# Fitting a helical minibinder to a dockerin domain-containing protein

A surface that mixes oily and charged groups poses a chemical problem. A binder must cover the nonpolar patches without stripping water from charges it cannot pair. The site studied here, on a dockerin domain-containing protein from Eubacteriales, had this mixed character, with aromatic and aliphatic side chains lying among carboxylates and amides.

Target sequence: MNKKILLTIITVTCLTAGCTKTAPSVRLQEKENTSASTSQENAITIQSSQEGNSQAAAETESKPDYSRYLKKNWIRSTDTDFPENGGLSLVISSIKDGKIKGDISAVGSGPAYNMDNSGFEGTVDKDTAQCELVDDSRGNKGTVRLTFKSPGILEAAVAITERSEDNIMTLPEGTFEFTPDNLKRIEGFEPIEDQSFMVDLDSWGKVKFVSGKLTAGSHIPAVFYLTDEDGAIYYEFNTAFPYSVDVEAVSFKDLNKDGLKDIIIIVSDQYDGASGLPIANVCFQQEDGTFMTDYELCQEINDSGNNKDIKTVTNYVMNKK

Starting minibinder, 63 residues in three helices: MSEFQKFYKAQMKKANQIPESELSEDQKAAKKEVKKFYELNKDKGNTRPIPLLQKFFRFILKR

Folding the sequences together gives this model.
Amino acid sequence: MNKKILLTIITVTCLTAGCTKTAPSVRLQEKENTSASTSQENAITIQSSQEGNSQAAAETESKPDYSRYLKKNWIRSTDTDFPENGGLSLVISSIKDGKIKGDISAVGSGPAYNMDNSGFEGTVDKDTAQCELVDDSRGNKGTVRLTFKSPGILEAAVAITERSEDNIMTLPEGTFEFTPDNLKRIEGFEPIEDQSFMVDLDSWGKVKFVSGKLTAGSHIPAVFYLTDEDGAIYYEFNTAFPYSVDVEAVSFKDLNKDGLKDIIIIVSDQYDGASGLPIANVCFQQEDGTFMTDYELCQEINDSGNNKDIKTVTNYVMNKK
Amino acid sequence: MSEFQKFYKAQMKKANQIPESELSEDQKAAKKEVKKFYELNKDKGNTRPIPLLQKFFRFILKR
């Protein structure tokens, strides 16, 4: 009776997964996202939330809340489907004592996809930062001037001041506007609300841990992020789960006694529908705030069957010599 | 082995398990470019390129 389902199963033999990418062009711009731009979450920041009259803003440069720019993955606002269609991205890793560090990346359009990445370092003065490029691996020299325009808008002016004699590739020059990458940009993303929660992490402060699934294709991976409350992406975890799992448990614990909370994620394999076997993943937080999956440890945990719940995984890892 | 190298090797192992006939032309091109980028940067001892590569691997592994 459901011939549509039969045709989908037979036709889909994984060939039509690409057809779903036209759905993003349907303009899932539900306008409801504009309420997230009310940015009143900063109303407690004394003057910035009080529609500070333009006259006062013009006469006194206030120091922005730099924490709102840190560690977010910023995408050039005009780029769609990054990196598939190419574009620019950047991350600010630290702002401390008037010093700023980060990375800027460029991706050419397909089929070449010429990738370029450079560090940048410099100094901050109020709402701007003047930086120099640090090692683009090609010998080019250049500058990046950042402007902190609003909590959701960052401007970068890129200039190449010296080209290497190879002159193979440089970052594109120009002035570009950036907005934070966001869960809303990810086609087919569906949050798993009961496995998503606020957490206080040392390197990150108070952030949201988000579990979800990517349902746009025929293979449905589980995905995990750190975000702000509005879904702006700070970090994407690299996990080693098969497709078609259910998330059973997530816990942040200091597993290696380095004072940094690590993460345990336990899923159940639902591929066969009858298996339901647990699979655990352990990622250790590094000093820079990234999480490194210990693939060998994960294999040991899962091969030994010490993966049924958080307590079991914790005991195995903390008692391992 | 650096954190960048461990990340790359784990992700590329997964990508290499996908038969080339199942990858689109753009996915094949992205996989090739990621390999070139890795060779250029693997000895620099930093993790700064990981976020960019995560996005590329997500694209390469998408099916």

All structures and effects on binding described here came from computer prediction, not from laboratory experiments.

At the start, the binder's second helix lay along the target's Tyr113 and Met115 and reached its Asp135 and Ser137. The third helix covered the target's Phe82, Pro83 and Val107, while the first touched its Asn238, Met292 and Tyr295. Each mutant was made from the best design so far and compared with it.

## Pro51→Arg

With Pro51→Arg, the binder's predicted affinity for the target fell. Pro51, early in the third helix, had made no persistent contact, and the arginine mutant could not be placed reliably on the target. Proline often suits the first turn of a helix, so its shape may have mattered, or the long cation may have fitted poorly. The starting design was retained.

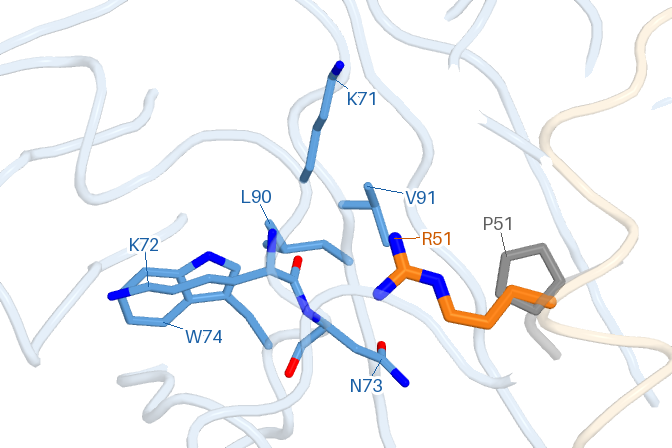
Pro51→Arg, laid onto the earlier pose near the target's Lys72, Asn73 and Val91, with the old side chain gray, the new one orange and target residues blue. Here and below, any dashes link polar atoms that lie close in one sampled model; the discussion ignores those that don't recur across predictions.

## Pro49→Phe

For Pro49→Phe, the prediction was better binding. At the start of the third helix, proline had only grazed the target's Asn117, whereas phenylalanine rested against it. A broad ring can cover a flat amide group, which may explain the gain. Elsewhere, the binder's Arg63 met the target's Tyr243, and its Arg48 lost packing against the target's Asp103. This mutant became the best design so far.

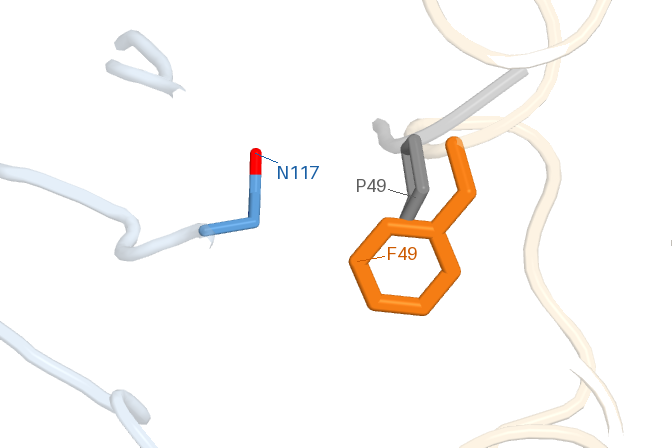
Pro49→Phe beside the target's Asn117.

## Phe59→Ala

With Phe59→Ala in place, the binder plausibly bound worse, according to the model. Both side chains touched the target's Glu84 from the third helix, but a methyl group covers far less surface than a ring. The binder's Asp26 also left the target's Tyr113, and its tail lost contacts with the target's Tyr243 and His219. The ring may therefore have braced the wider interface, and it was kept.

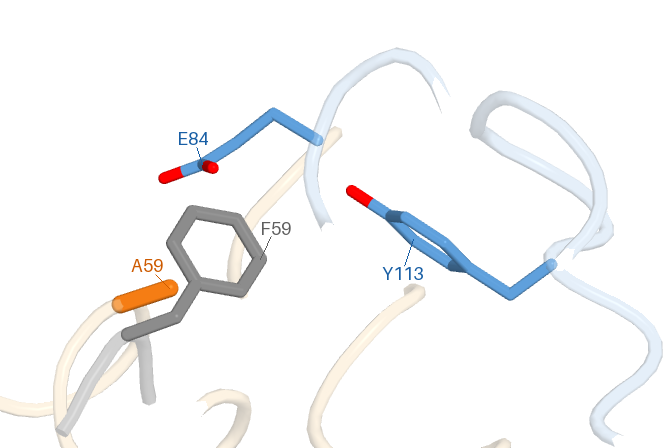
Phe59→Ala with the target's Glu84 and Tyr113.

## Gln54→Met/Phe56→Tyr

Edited by Gln54→Met/Phe56→Tyr, the binder was expected to bind much less strongly. Methionine lay against the target's Glu236 and Asn238 but could not reproduce glutamine's hydrogen bond to the Glu236 backbone. Tyrosine kept phenylalanine's place among the target's Pro83, Val107, Tyr113 and Met115, adding a hydrogen bond to the Tyr113 backbone. The pose shifted. Either the lost bond or the need to accommodate a hydroxyl could have been costly, and neither third-helix edit was kept.

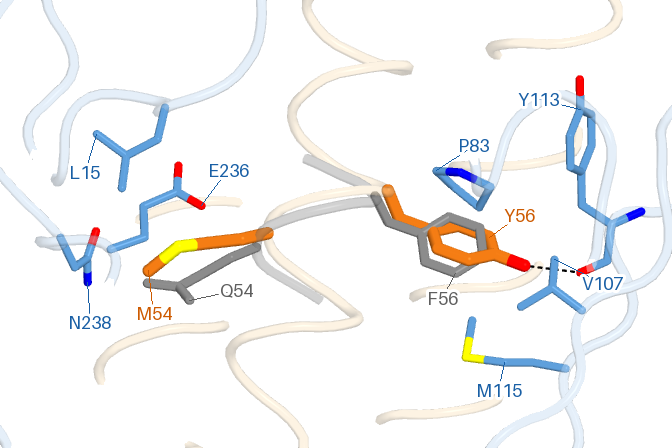
Gln54→Met/Phe56→Tyr with the target's Glu236, Asn238, Pro83, Val107, Tyr113 and Met115.

## Lys44→His

Lys44→His lowered the computed affinity. From the end of the second helix, lysine had formed a salt bridge with the target's Asp135 and a hydrogen bond with its Ser137. Histidine, shorter and mostly neutral, held neither, and the binder moved on the surface. This suggested that the position needed both reach and positive charge, so lysine stayed.

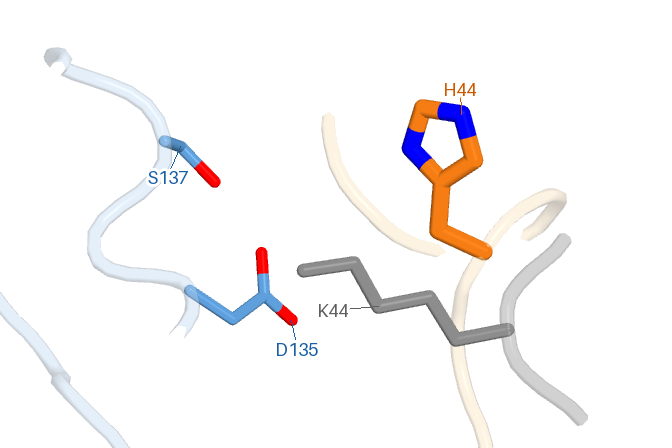
Lys44→His near the target's Asp135 and Ser137.

## Ala10→Lys/Phe56→Met

The predicted verdict on Ala10→Lys/Phe56→Met was far worse binding. In the first helix, alanine had sat against the target's Tyr295, while lysine found no lasting partner. Methionine touched the target's Tyr113 and Met115 but missed its Pro83 and Val107, and the binder adopted a different pose. A long, charged residue may have been unable to replace alanine's close fit, although this pair could not separate the two effects. It was discarded.

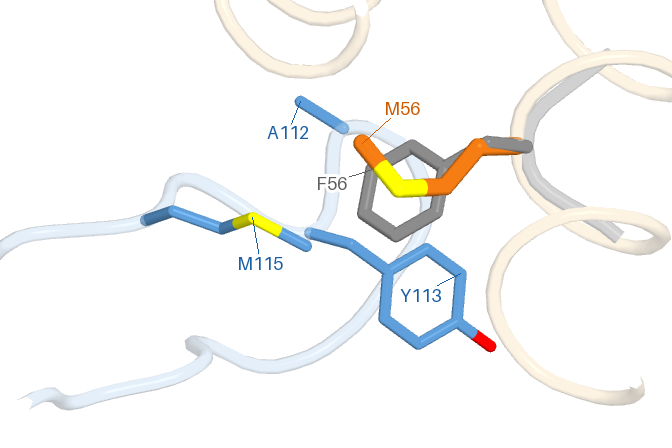
Phe56→Met near the target's Ala112, Tyr113 and Met115, with the earlier binder laid onto the new pose.

## Phe7→Tyr/Glu33→Trp

Carrying Phe7→Tyr/Glu33→Trp, the binder was modelled as binding far worse. Phe7, in the first helix, had rested on the target's Asn238. Glu33, in the second, had lain along the target's Tyr113, Asn114 and Met115, hydrogen-bonding to the Met115 backbone. The mutant had no trustworthy placement, so its contacts could not be read. Crowding by the bulky indole was one possible cause, and both edits were dropped.

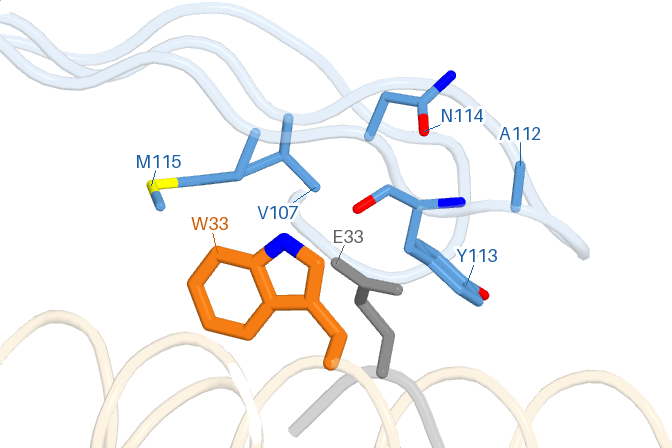
Glu33→Trp near the target's Tyr113, Asn114 and Met115.

## Glu3→Ala

After Glu3→Ala, the binder was predicted to bind about as strongly as before. Glutamate, near the binder's N-terminus, had leaned on the target's Met292, which alanine only brushed. That peripheral contact apparently contributed little, and the best design so far was unchanged.

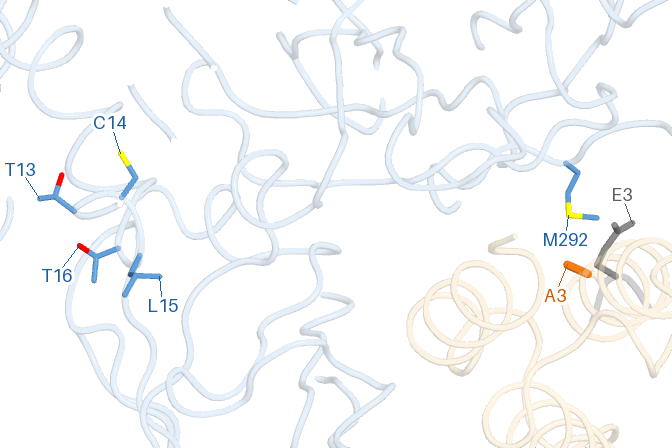
Glu3→Ala beside the target's Met292.

## Lys55→Phe

With Lys55→Phe, predicted affinity rose sharply. This third-helix lysine had touched the target's Asn73, Phe82 and Pro83 and formed a salt bridge with its Asp181. Phenylalanine gave up the bridge but contacted all of these residues, along with the target's Ile75. The binder's Lys6 and Lys14 also gained contacts with the target's Tyr295 and Tyr243, respectively, while its Glu33 lost the backbone hydrogen bond.

A salt bridge need not repay the cost of dehydrating a charge. Removing a cation from this partly nonpolar patch, near the target's Arg185, may have been the main benefit. The mutant became the best design so far.

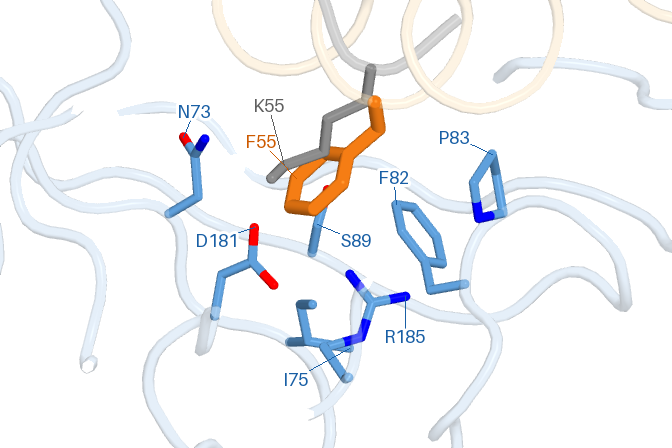
Lys55→Phe among the target's Asn73, Ile75, Phe82, Pro83, Asp181 and Arg185.

## Phe55→Ser

For Phe55→Ser, the model called no real difference in binding. Serine lost most of the ring's packing, but still touched the target's Phe82 and hydrogen-bonded to its Asn73. That bond may have compensated. Since such different neutral residues performed alike, the earlier gain probably owed more to losing lysine than to acquiring a ring. Phenylalanine was retained.

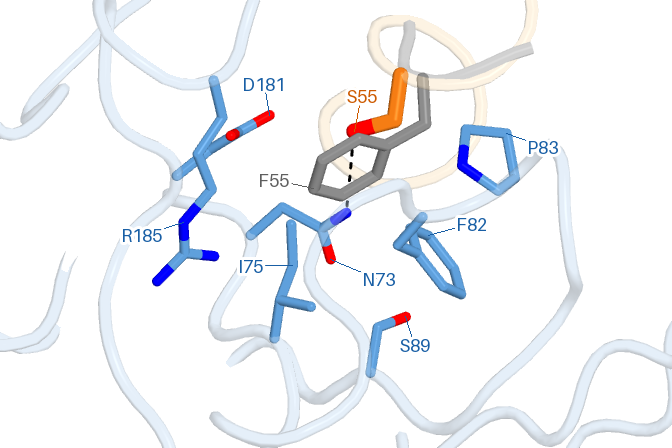
Phe55→Ser with the target's Asn73, Ile75, Phe82 and Pro83.

## Glu22→Asp/Phe55→Glu

With Glu22→Asp/Phe55→Glu in place, predicted binding was worse. In the loop after the first helix, the shorter aspartate lost glutamate's hydrogen bond to the target's His219. Glu55 hydrogen-bonded to the target's Asn73 and paired with its Arg185, but also approached its negative Asp181. With opposite charges nearby, this patch may have disfavored either sign, though the loop edit could equally have caused the decline. Neither was adopted.

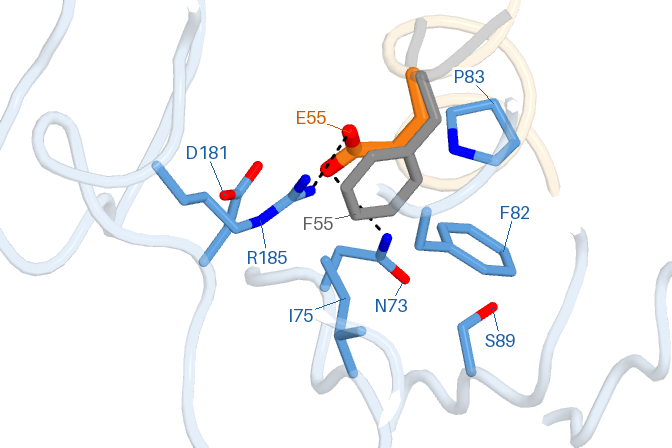
Phe55→Glu with the target's Asn73, Phe82, Asp181 and Arg185.

## Asp26→Phe/Pro51→Lys

Given Asp26→Phe/Pro51→Lys, the binder was expected to bind much more weakly. Asp26, early in the second helix, had touched the target's Tyr113 despite the like charge of its Glu84, and Pro51 by now rested on the target's Val91. No dependable pose emerged. The result echoed the earlier replacement of Pro51 by a long cation, but the new ring might also have contributed. The pair was set aside.

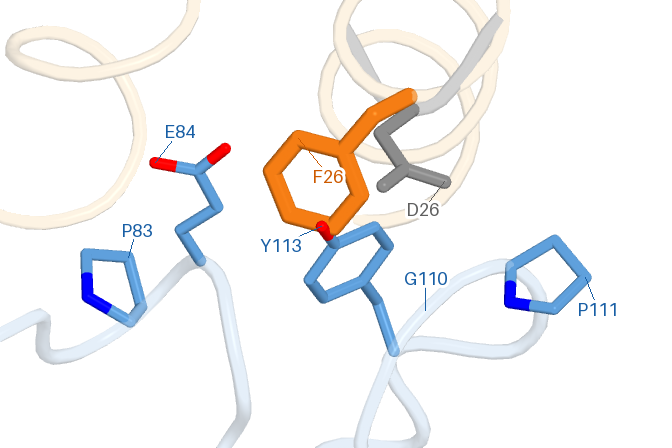
Asp26→Phe, laid onto the earlier pose near the target's Glu84, Pro111 and Tyr113.

## Glu3→Arg/Lys14→Val

With Glu3→Arg/Lys14→Val, computed affinity stayed about where it was. Arginine kept the contact with the target's Met292 and hydrogen-bonded to its Thr290. Valine touched the target's Ala240 but gave up Lys14's hydrogen bonds to the target's Phe241 and Tyr243. These first-helix positions were either tolerant or offset each other, and the edits were not carried forward.

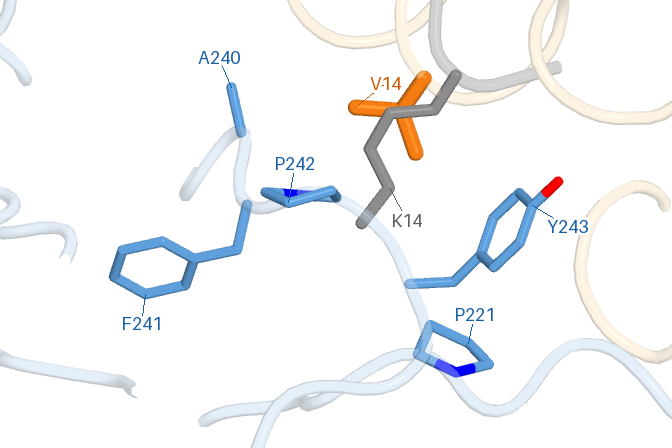
Lys14→Val near the target's Ala240, Phe241 and Tyr243.

## Lys6→Gly/Phe56→Arg

Lys6→Gly/Phe56→Arg drew a prediction of far worse binding. Glycine lost lysine's contact with the target's Tyr295 and may have loosened the first helix. Arginine hydrogen-bonded to the target's backbone at Gly108, Tyr113 and Asn114, but left its Pro83 and Val107. Those bonds may not have paid for placing a charge in a nonpolar hollow. Neither edit could be blamed alone, and both were rejected.

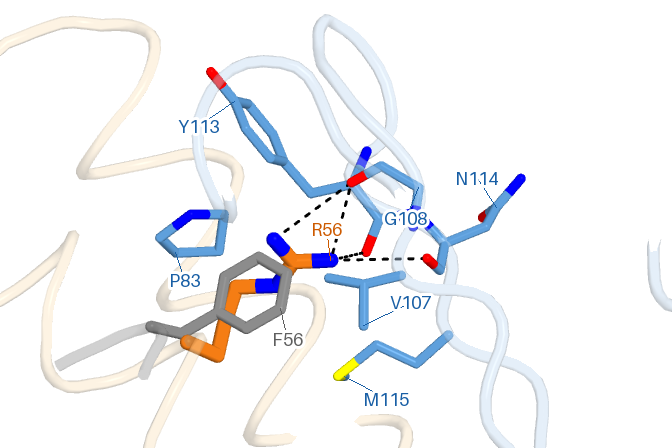
Phe56→Arg among the target's Pro83, Val107, Gly108, Tyr113, Asn114 and Met115.

## Glu33→Leu

Bearing Glu33→Leu, the binder bound worse in the model. Leucine touched the target's Tyr113 and Met115 just as glutamate had, so the local contacts did not explain the result. The pose shifted, however, and the binder's Ile18 left the target's Tyr243 while its Arg48 lost a hydrogen bond to the target's Asn117. Greater hydrophobicity brought no benefit here, and glutamate remained.

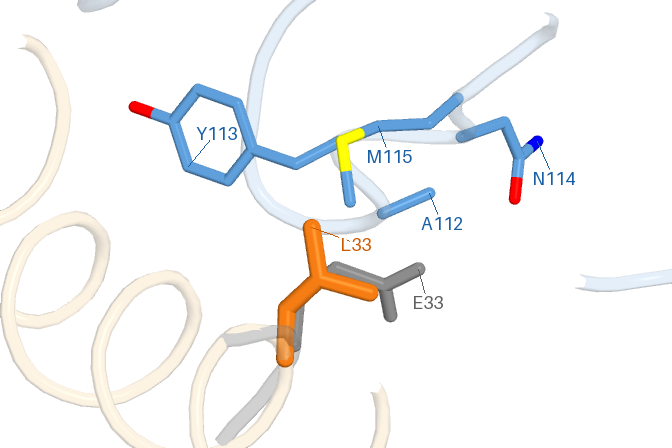
Glu33→Leu beside the target's Tyr113 and Met115.

## Ala29→Gln/Arg58→Pro

Once edited by Ala29→Gln/Arg58→Pro, the binder was predicted to bind far less strongly. In the second helix, glutamine kept alanine's contact with the target's Tyr113 but lost its Pro111. Arg58 had formed salt bridges with the target's Asp181 and Glu236 and touched its Ile186. Proline did none of this, and the pose shifted. Lacking a backbone NH, proline probably also strained the third helix, though its effect was not isolated. The pair was abandoned.

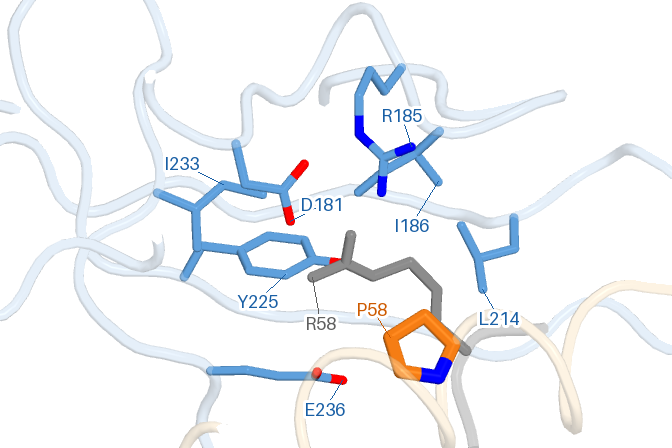
Arg58→Pro near the target's Asp181, Arg185, Ile186 and Glu236.

## Glu3→Gln/Phe56→Met

With Glu3→Gln/Phe56→Met, predicted affinity rose. Glutamine preserved the contact with the target's Met292. Methionine this time lay against the target's Pro83, Val107 and Met115, while the target's Tyr113 passed from binder position 56 to the binder's Phe59. A flexible, nonpolar chain may have let the helices settle more comfortably.

Earlier substitutions at position 3 had shown little effect, which pointed toward methionine without proving it. Its previous poor showing may have reflected the accompanying Ala10→Lys or the different background, which still had Lys55. Both edits were kept.

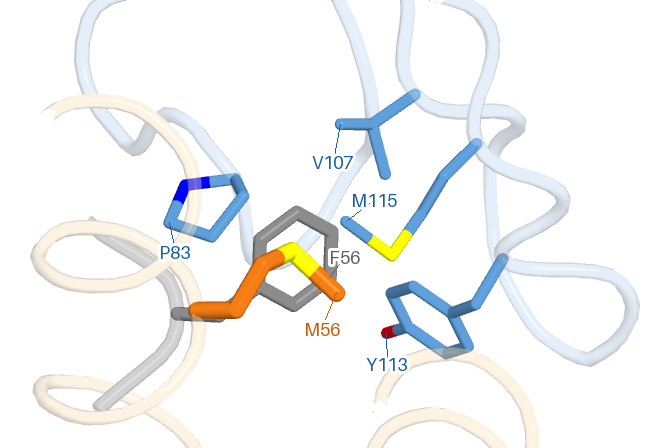
Phe56→Met among the target's Pro83, Val107, Tyr113 and Met115.

## What this target wanted from a binder

The best design overall carried Glu3→Gln/Pro49→Phe/Lys55→Phe/Phe56→Met. It was predicted to bind far better than the starting design, with a confidently modelled interface.

Final sequence: MSQFQKFYKAQMKKANQIPESELSEDQKAAKKEVKKFYELNKDKGNTRFIPLLQFMFRFILKR

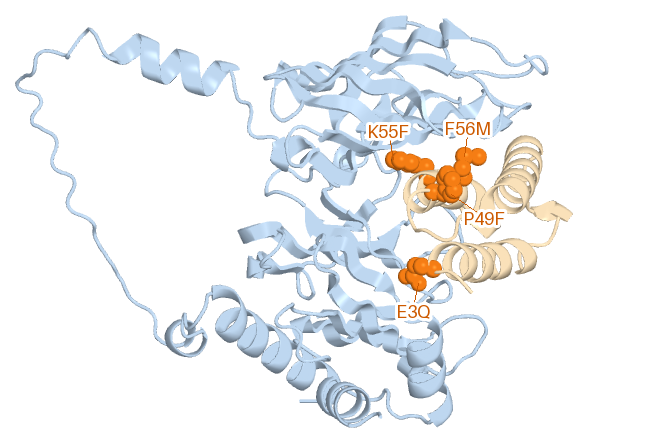
The final complex, with the target pale blue, the binder pale orange and side chains that differ from the start as orange spheres.

The predictions favored an uncharged center on the binder's third helix. Phe49 covered the target's Asn117, and Phe59 provided bulk over its Pro83, Glu84 and Tyr113. Position 55, beside the target's Phe82, accepted phenylalanine or serine. Position 56 suited methionine or phenylalanine against the target's Pro83, Val107 and Met115.

Around that center, they favored long, positive side chains facing carboxylates: the binder's Lys44 at the target's Asp135 and, less certainly, its Arg58 at the target's Asp181 and Glu236. They also supported keeping the binder's Pro51 and Glu33, whereas its position 3 was permissive.

The changes to avoid, by these predictions, were lysine at binder position 55, a long cation at 51, histidine at 44, leucine at 33 and alanine at 59. Paired edits cast weaker suspicion on glutamate at 55, tyrosine or arginine at 56, proline at 58, larger residues at 10 and 29, and loss of Gln54's hydrogen bond to the target's backbone.